# Substitutions in a minibinder against a heme-degrading domain protein

The target is a heme-degrading domain-containing protein from Lactobacillaceae: MIRQEQQLRFLSFKNAEALAFARAVEDVIALKNLKPVAVRVVFDDVTILDYRTTGRTSSGWLTRKVHTVLESEHSSLYTFFHSQETPFSQWKDSDEYAICGGGFPLYVNNTLRGVFAVSGLDHEEDHLLLVTALEKVLEQSQKKTSF

The starting design is a 77-residue minibinder: NLSLPERMQQIMMRAMTARRERRAATGETSKYPGPGEFPSEAAQQRYLDALAARYRAAAEAGIEEITDEGVDALLEQ

Computed backbone of the complex, before any changes:
């Protein structure tokens, strides 16, 4: 949902929050008894985290999901729901894109600065795992609403 | 207000929430392959297209909830 993309944003971001994201992913897997996944965080064109949760060996579609988010400036799940629209209808035929959930834009102060990506579950479940972990990271960062 | 894609996403999220709660209560794990784990990319694309079409039809009809049974049948075919 585009609303998630507007709401799940950072005021500040540093490498420690990427590490916290990977921890949150592991915690959700344990809590919900999910299959292991591959995790990636890209920030300012640098892969600052590339992690495979316990039992995961392959990277799945992390590279495609990152590329899709950067090119669309939306979550890869957004492109799935918009897959009949140009350009996403054409991207479905390419091995460079992932027209499925599991990639999410990393915004800092409403500027696109990178990507969170998760791969290993059904694409809807990859998306839900990702945003659940992201919500935990945002809560832990103690961002206050000022008045 | 909500666009067609936004309504499709709400329908998906509701179905996923119900599915996860059922699986947590029963001990089942997800039976759906992840991206890149289908027998072929063509099979994966057929699944994704069919799933999107299912959500779209429900959204166009104003249906807020759909069952997993239809999605599971897609995987078994």
């Amino acid at each position: 949902m585009i609303r998630q993309e507007q709401q799940l944003r950072f005021l500040s971001f540093k490498n420690a929050e990427a590490l916290a994201f990977a921890r949150a992913v592991e915690d959700v897997i344990a809590l919900k008894n999910l299959k292991p996944v591959a995790v990636r965080v890209v920030f300012d064109d640098v892969t600052i985290l590339d992690y495979r949760t316990t039992g995961r060996t392959s990277s799945g579609w992390l590279t495609r999901k990152v590329h899709t988010v950067l090119e669309s400036e939306h979550s890869s799940l957004y492109t799935f729901f918009h897959s009949q629209e140009t350009p996403f209808s054409q991207w479905k035929d390419s091995d460079e894109y992932a027209i499925c959930g599991g990639g999410f834009p990393l915004y800092v102060n409403n500027t696109l600065r990178g990507v969170f990506a998760v791969s290993g579950l059904d694409h809807e479940e990859d998306h839900l795992l990702l945003v659940t972990a992201l919500e935990k990271v945002l809560e832990q960062s103690q961002k206050k609403t000022s008045f | 207000n909500l666009s067609l894609p936004e309504r499709m996403q709400q329908i998906m999220m509701r179905a996923m929430t119900a599915r996860r709660e059922r699986r947590a209560a029963t001990g089942e794990t997800s039976k759906y392959p992840g991206p890149g784990e289908f027998p072929s990319e063509a099979a994966q694309q057929r699944y994704l297209d069919a799933l999107a079409a299912r959500y779209r039809a429900a959204a166009e009809a104003g249906i807020e909830e759909i069952t997993d049974e239809g999605v599971d049948a897609l995987l078994e075919q």

The site on the target includes an aromatic patch at F80 and F81, an acidic stretch with D122, E124 and E125, and a region around W61 with the basic R56, R64 and K65. The binder covers it with two helices and the loop between them. All structures and binding effects here are computed, not measured. Each mutant is built on and compared with the baseline, the best design so far.

## M16N

Is the M16N mutant predicted to bind more tightly or more loosely than the baseline?

Far more loosely. In helix 1, M16 rests against target E124, E125 and L128. The mutant has no reliable modelled pose, but short, polar asparagine probably cannot replace that packing.

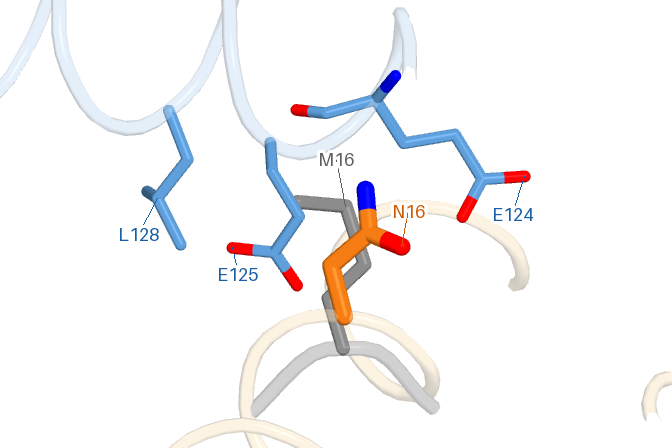
M16N overlaid on the earlier pose, with the old side chain gray, the new one orange and target E124, E125 and L128 blue. Here and below, any dashes link polar atoms that lie close in one sampled model; the text goes by what most predictions agree on, which may be fewer bonds.

## P35D

If P35D is the only difference from the baseline, does predicted binding stay the same?

No, it increases. The loop proline touches target W61 and C100. Aspartate keeps W61 and adds a salt bridge to K65 and a hydrogen bond to S119, apparently outweighing repulsion from the target's nearby D126. P35D joins the baseline.

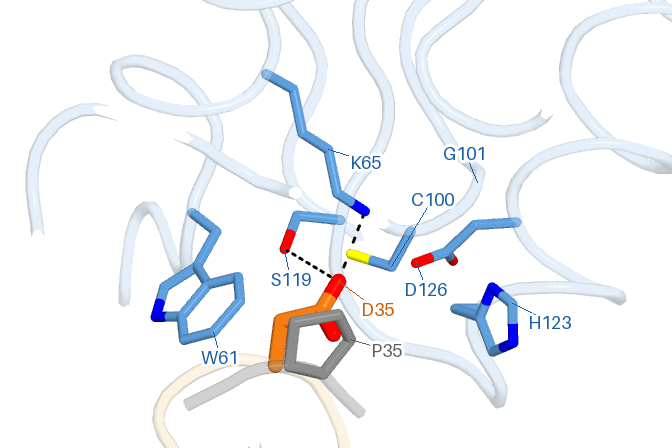
P35D with target W61, K65, C100, S119 and D126.

## Y32Q+G34D

Is Y32Q+G34D expected to bind less or more avidly than the baseline?

Less avidly. In the loop, Q32 still meets target D122 but loses tyrosine's contact with L121 and the backbone hydrogen bond to K35. Binder D34 pairs with target K35, while binder D35 leaves target K65 for R56, which loses its bridge to binder E37. Either substitution could be responsible.

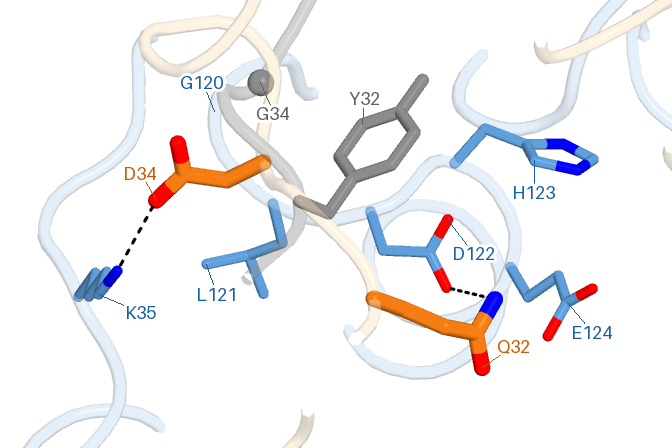
Y32Q+G34D with target K35, G120, L121 and D122.

## E37D+Y55R

Which way does predicted affinity move with E37D+Y55R?

Sharply downward. In the baseline, loop residue E37 pairs with target R56, and Y55 in helix 2 lies against target F80 and hydrogen-bonds to E124. The mutant cannot be placed with confidence, so the shorter acid and the missing ring are both suspects.

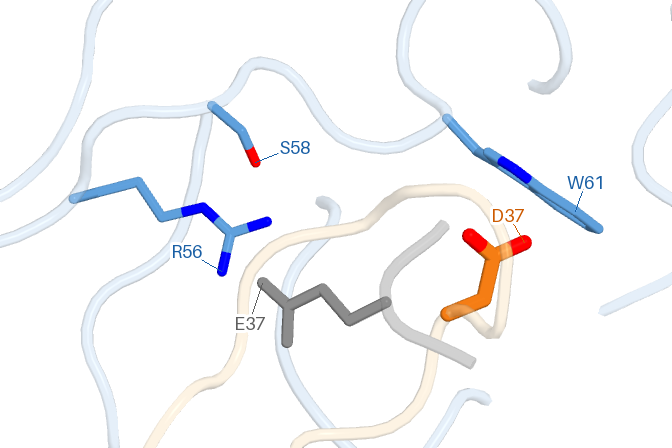
E37D overlaid on the earlier pose, with target R56, S58 and W61.

## Q9E

In which direction does Q9E push modelled binding?

Nowhere; it stays about level. At this helix 1 position, both side chains touch target M1 and F81 and hydrogen-bond to the M1 backbone. Their similar shape may matter more than charge. The baseline keeps Q9.

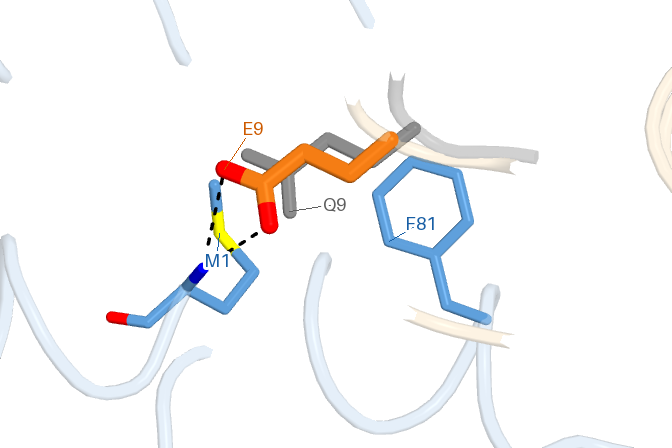
Q9E with target M1 and F81.

## G34Y

Does G34Y leave predicted affinity intact?

No, it drops steeply. Tyrosine presses on target G120 and L121, which the loop glycine only grazes, but binder Y32 loses its backbone bond to target K35 and binder E37 its bridge to target R56. Both bonds also vanish in the mutant carrying G34D, suggesting that a side chain here disturbs the loop.

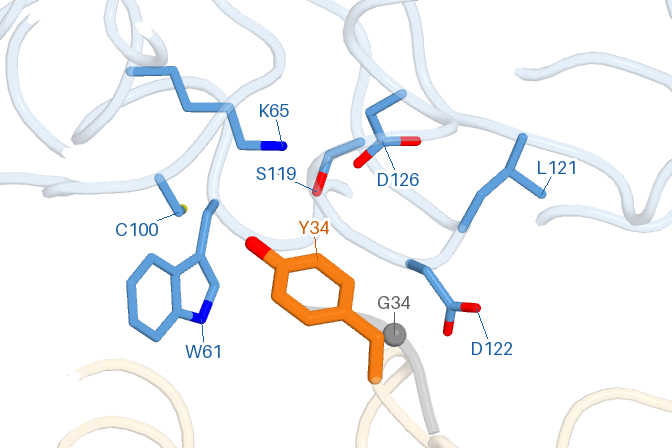
G34Y with target W61, K65, S119, L121 and D122.

## L48E

Relative to the baseline, is L48E a tighter or a looser binder in the prediction?

Looser. In helix 2, L48 sits among target F80, C100 and H123. Glutamate keeps the last two but loses F80, and its charge probably suits these largely nonpolar surroundings poorly.

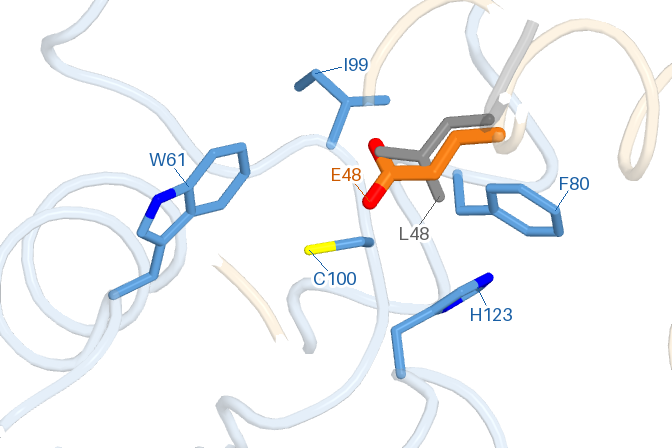
L48E with target F80, I99, C100 and H123.

## P5K

With P5K as the sole change, does computed binding remain the same?

No, it falls greatly. Like the helix 1 proline, lysine touches target F81 and H82, and it even adds a salt bridge to target E85. The contacts do not explain the loss.

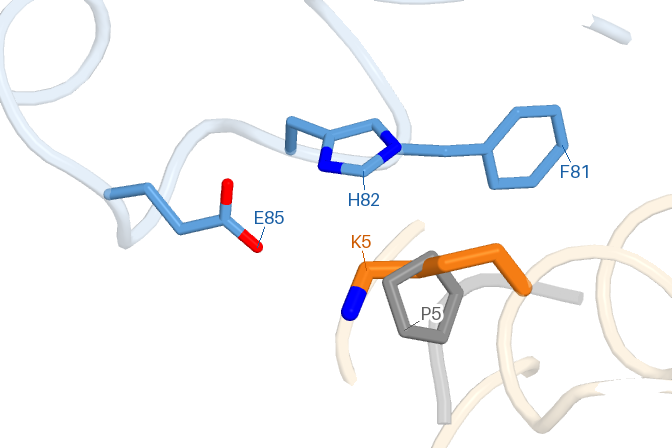
P5K with target F81, H82 and E85.

## M16H+Q44W

Is M16H+Q44W predicted to hold the target less or more avidly than the baseline does?

Less avidly. Binder H16 keeps target E125 and L128 but loses E124. In helix 2, W44 retains target W61 and also reaches C100 and H123, while binder E37 loses its salt bridge. The M16N result casts suspicion on histidine, but neither substitution is tested alone.

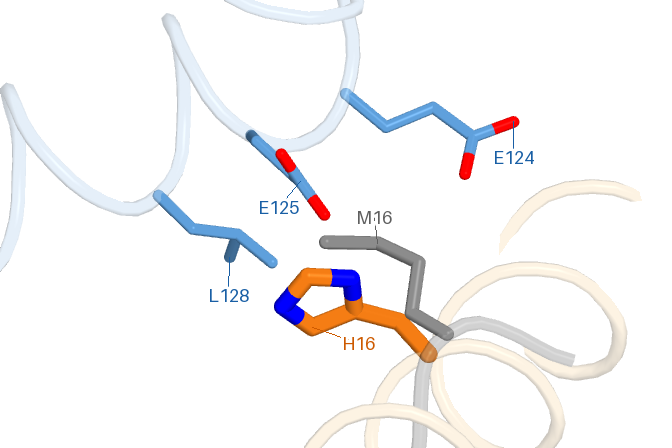
M16H with target E124, E125 and L128.

## M12K

Where does modelled affinity go with M12K?

Far downward. M12 in helix 1 nestles against target L77, F81 and E124. No dependable pose emerges for the mutant. Burying a charge beside leucine and phenylalanine plausibly costs more than the nearby acid can repay.

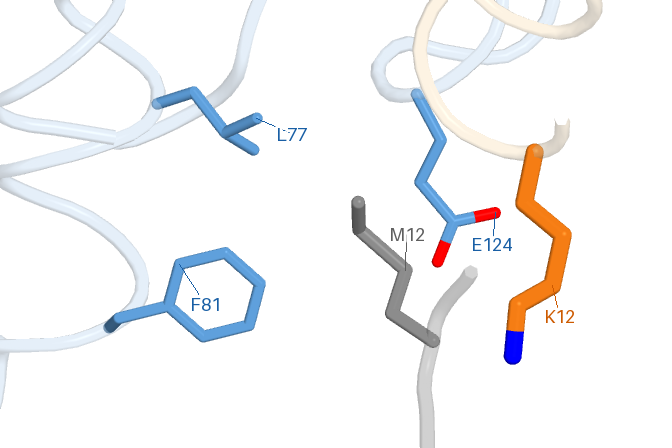
M12K overlaid on the earlier pose, with target L77, F81 and E124.

## Y32R

Which way does Y32R push predicted binding?

Upward. This loop position gives up target L121 and the backbone bond to K35, but arginine stays against D122 and forms a salt bridge with E124. A positive charge likely suits this acidic stretch, offering a pairing that the earlier glutamine cannot. Y32R joins the baseline.

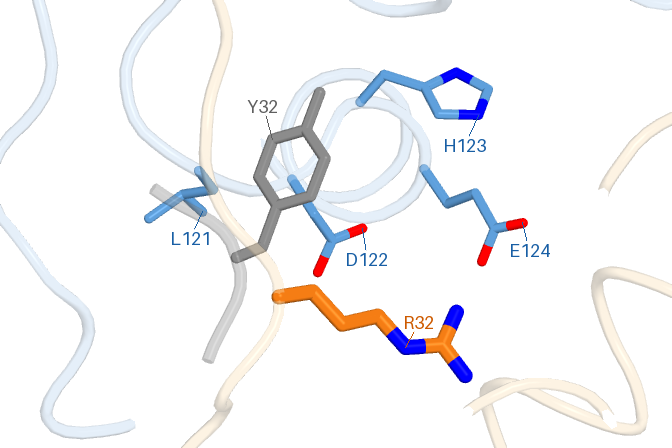
Y32R with target L121, D122, H123 and E124.

## R20M

Is computed affinity intact after R20M?

Yes, it is about the same. Position 20 in helix 1 trades a salt bridge to target E125 for packing against L34 and E125, keeps L128 and escapes the like charge of target K32. Binder R23 now pairs with E125, so gains and losses may cancel. The baseline keeps R20.

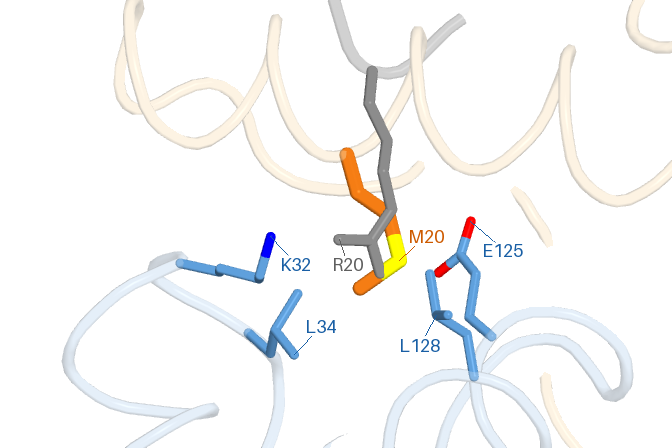
R20M with target K32, L34, E125 and L128.

## S30D+Q45N

Is S30D+Q45N expected to be a tighter or a looser binder than the baseline?

Neither; the two roughly match. Loop position 30 only skims target D122 with either residue, and shortening Q45 in helix 2 leaves little contact with target K92. Both positions seem peripheral, and neither substitution is kept.

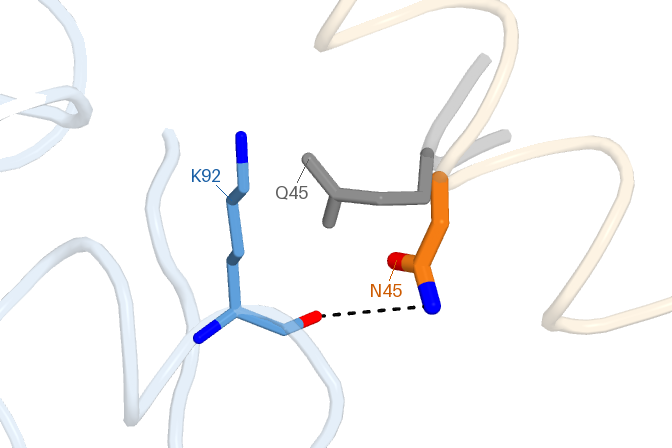
Q45N with target K92.

## R20F+A52L

If R20F+A52L is all that differs from the baseline, is predicted binding unchanged?

No, it increases. Binder F20 spreads across target K32, L34, E125, L128 and L129. In helix 2, L52 reaches target F81 and Q84 as well as the F80 that alanine touches. Binder R19 also shifts a salt bridge from target E124 to D122. Fuller nonpolar packing is a likely reason, though the credit cannot be divided. Both substitutions join the baseline.

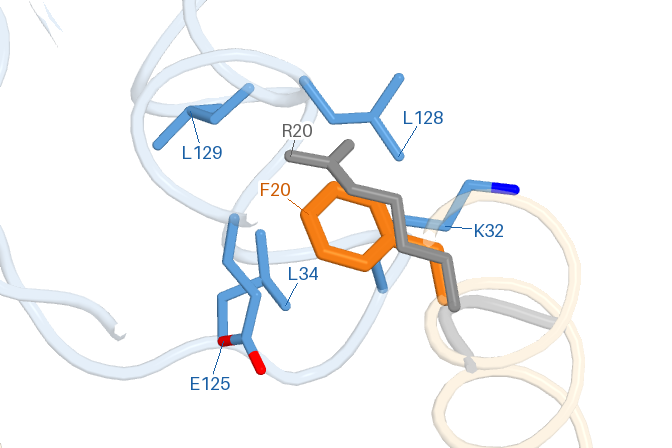
R20F, with the old binder overlaid on the new pose, beside target K32, L34, E125, L128 and L129.

## P5E

In which direction does computed affinity move with P5E?

Downward. Glutamate hydrogen-bonds to target H82 but loses proline's contact with F81. Since lysine keeps F81 and still fares badly, proline's compact ring or its shaping of the start of helix 1 may be what counts.

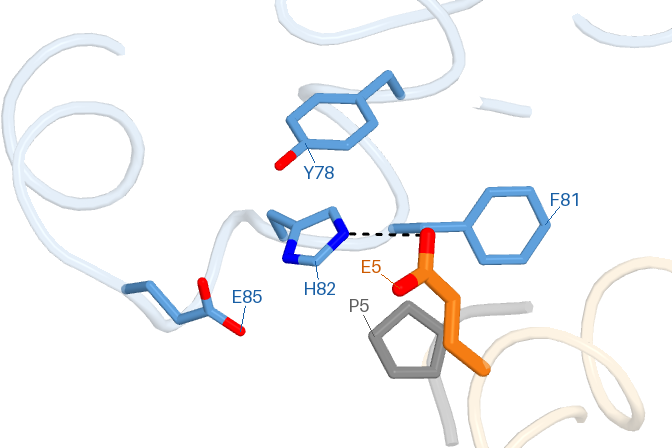
P5E with target Y78, F81, H82 and E85.

## Q9E+R23M

Where does Q9E+R23M push predicted binding?

Nowhere much. Binder E9 keeps target M1 and F81 but loses L77, and M23 in helix 1 gives up the salt bridge to target E125. New hydrogen bonds from binder T29 and S30 to target N33 and E125 may compensate. Neither substitution is kept.

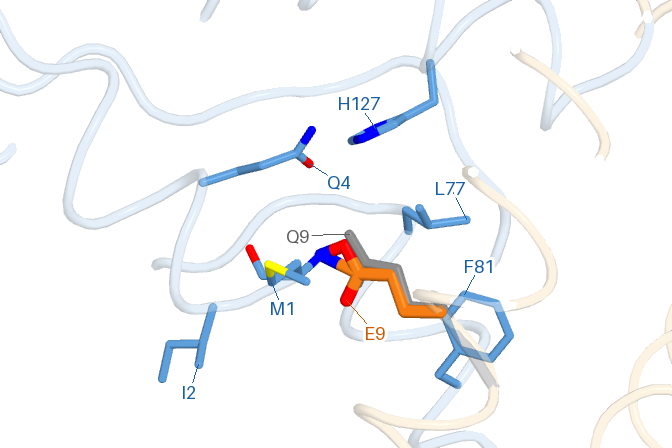
Q9E with target M1, L77 and F81.

## What the target asks of a binder

The best design carries R20F+Y32R+P35D+A52L and is predicted to bind far better than the start, with a confidently modelled interface: NLSLPERMQQIMMRAMTARFERRAATGETSKRPGDGEFPSEAAQQRYLDALLARYRAAAEAGIEEITDEGVDALLEQ

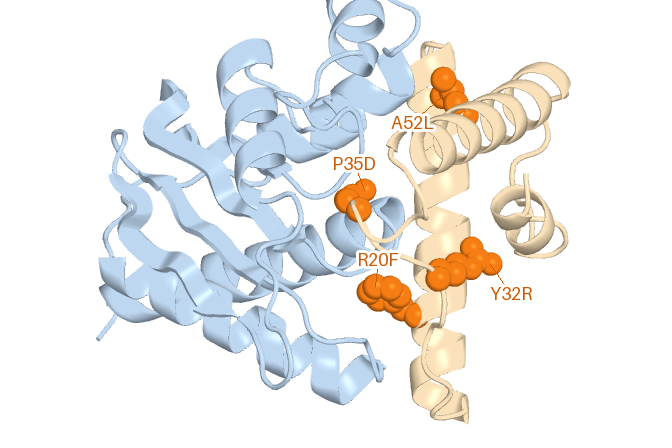
The final complex, with the target pale blue, the binder pale orange and the substituted side chains as orange spheres.

So what do the predictions favor?

They favor nonpolar side chains over the target's L77, F80 and F81, supplied by binder P5, M12, L48, L52 and Y55, and over its L128, supplied by binder M16 and F20. The evidence for F20, L52 and Y55 comes only from paired substitutions.

In the loop they favor complementary charges. Binder D35 pairs with target K65, binder E37 with target R56, and binder R32 with the acidic stretch, where its partner in the final model is D122.

They disfavor charges at binder positions 5, 12 and 48, a short polar residue at 16 and a bulky replacement for G34. Positions 9, 23, 30 and 45 appear to tolerate the substitutions tried. An added contact alone is no assurance of better predicted binding, especially when it comes at the price of bonds nearby.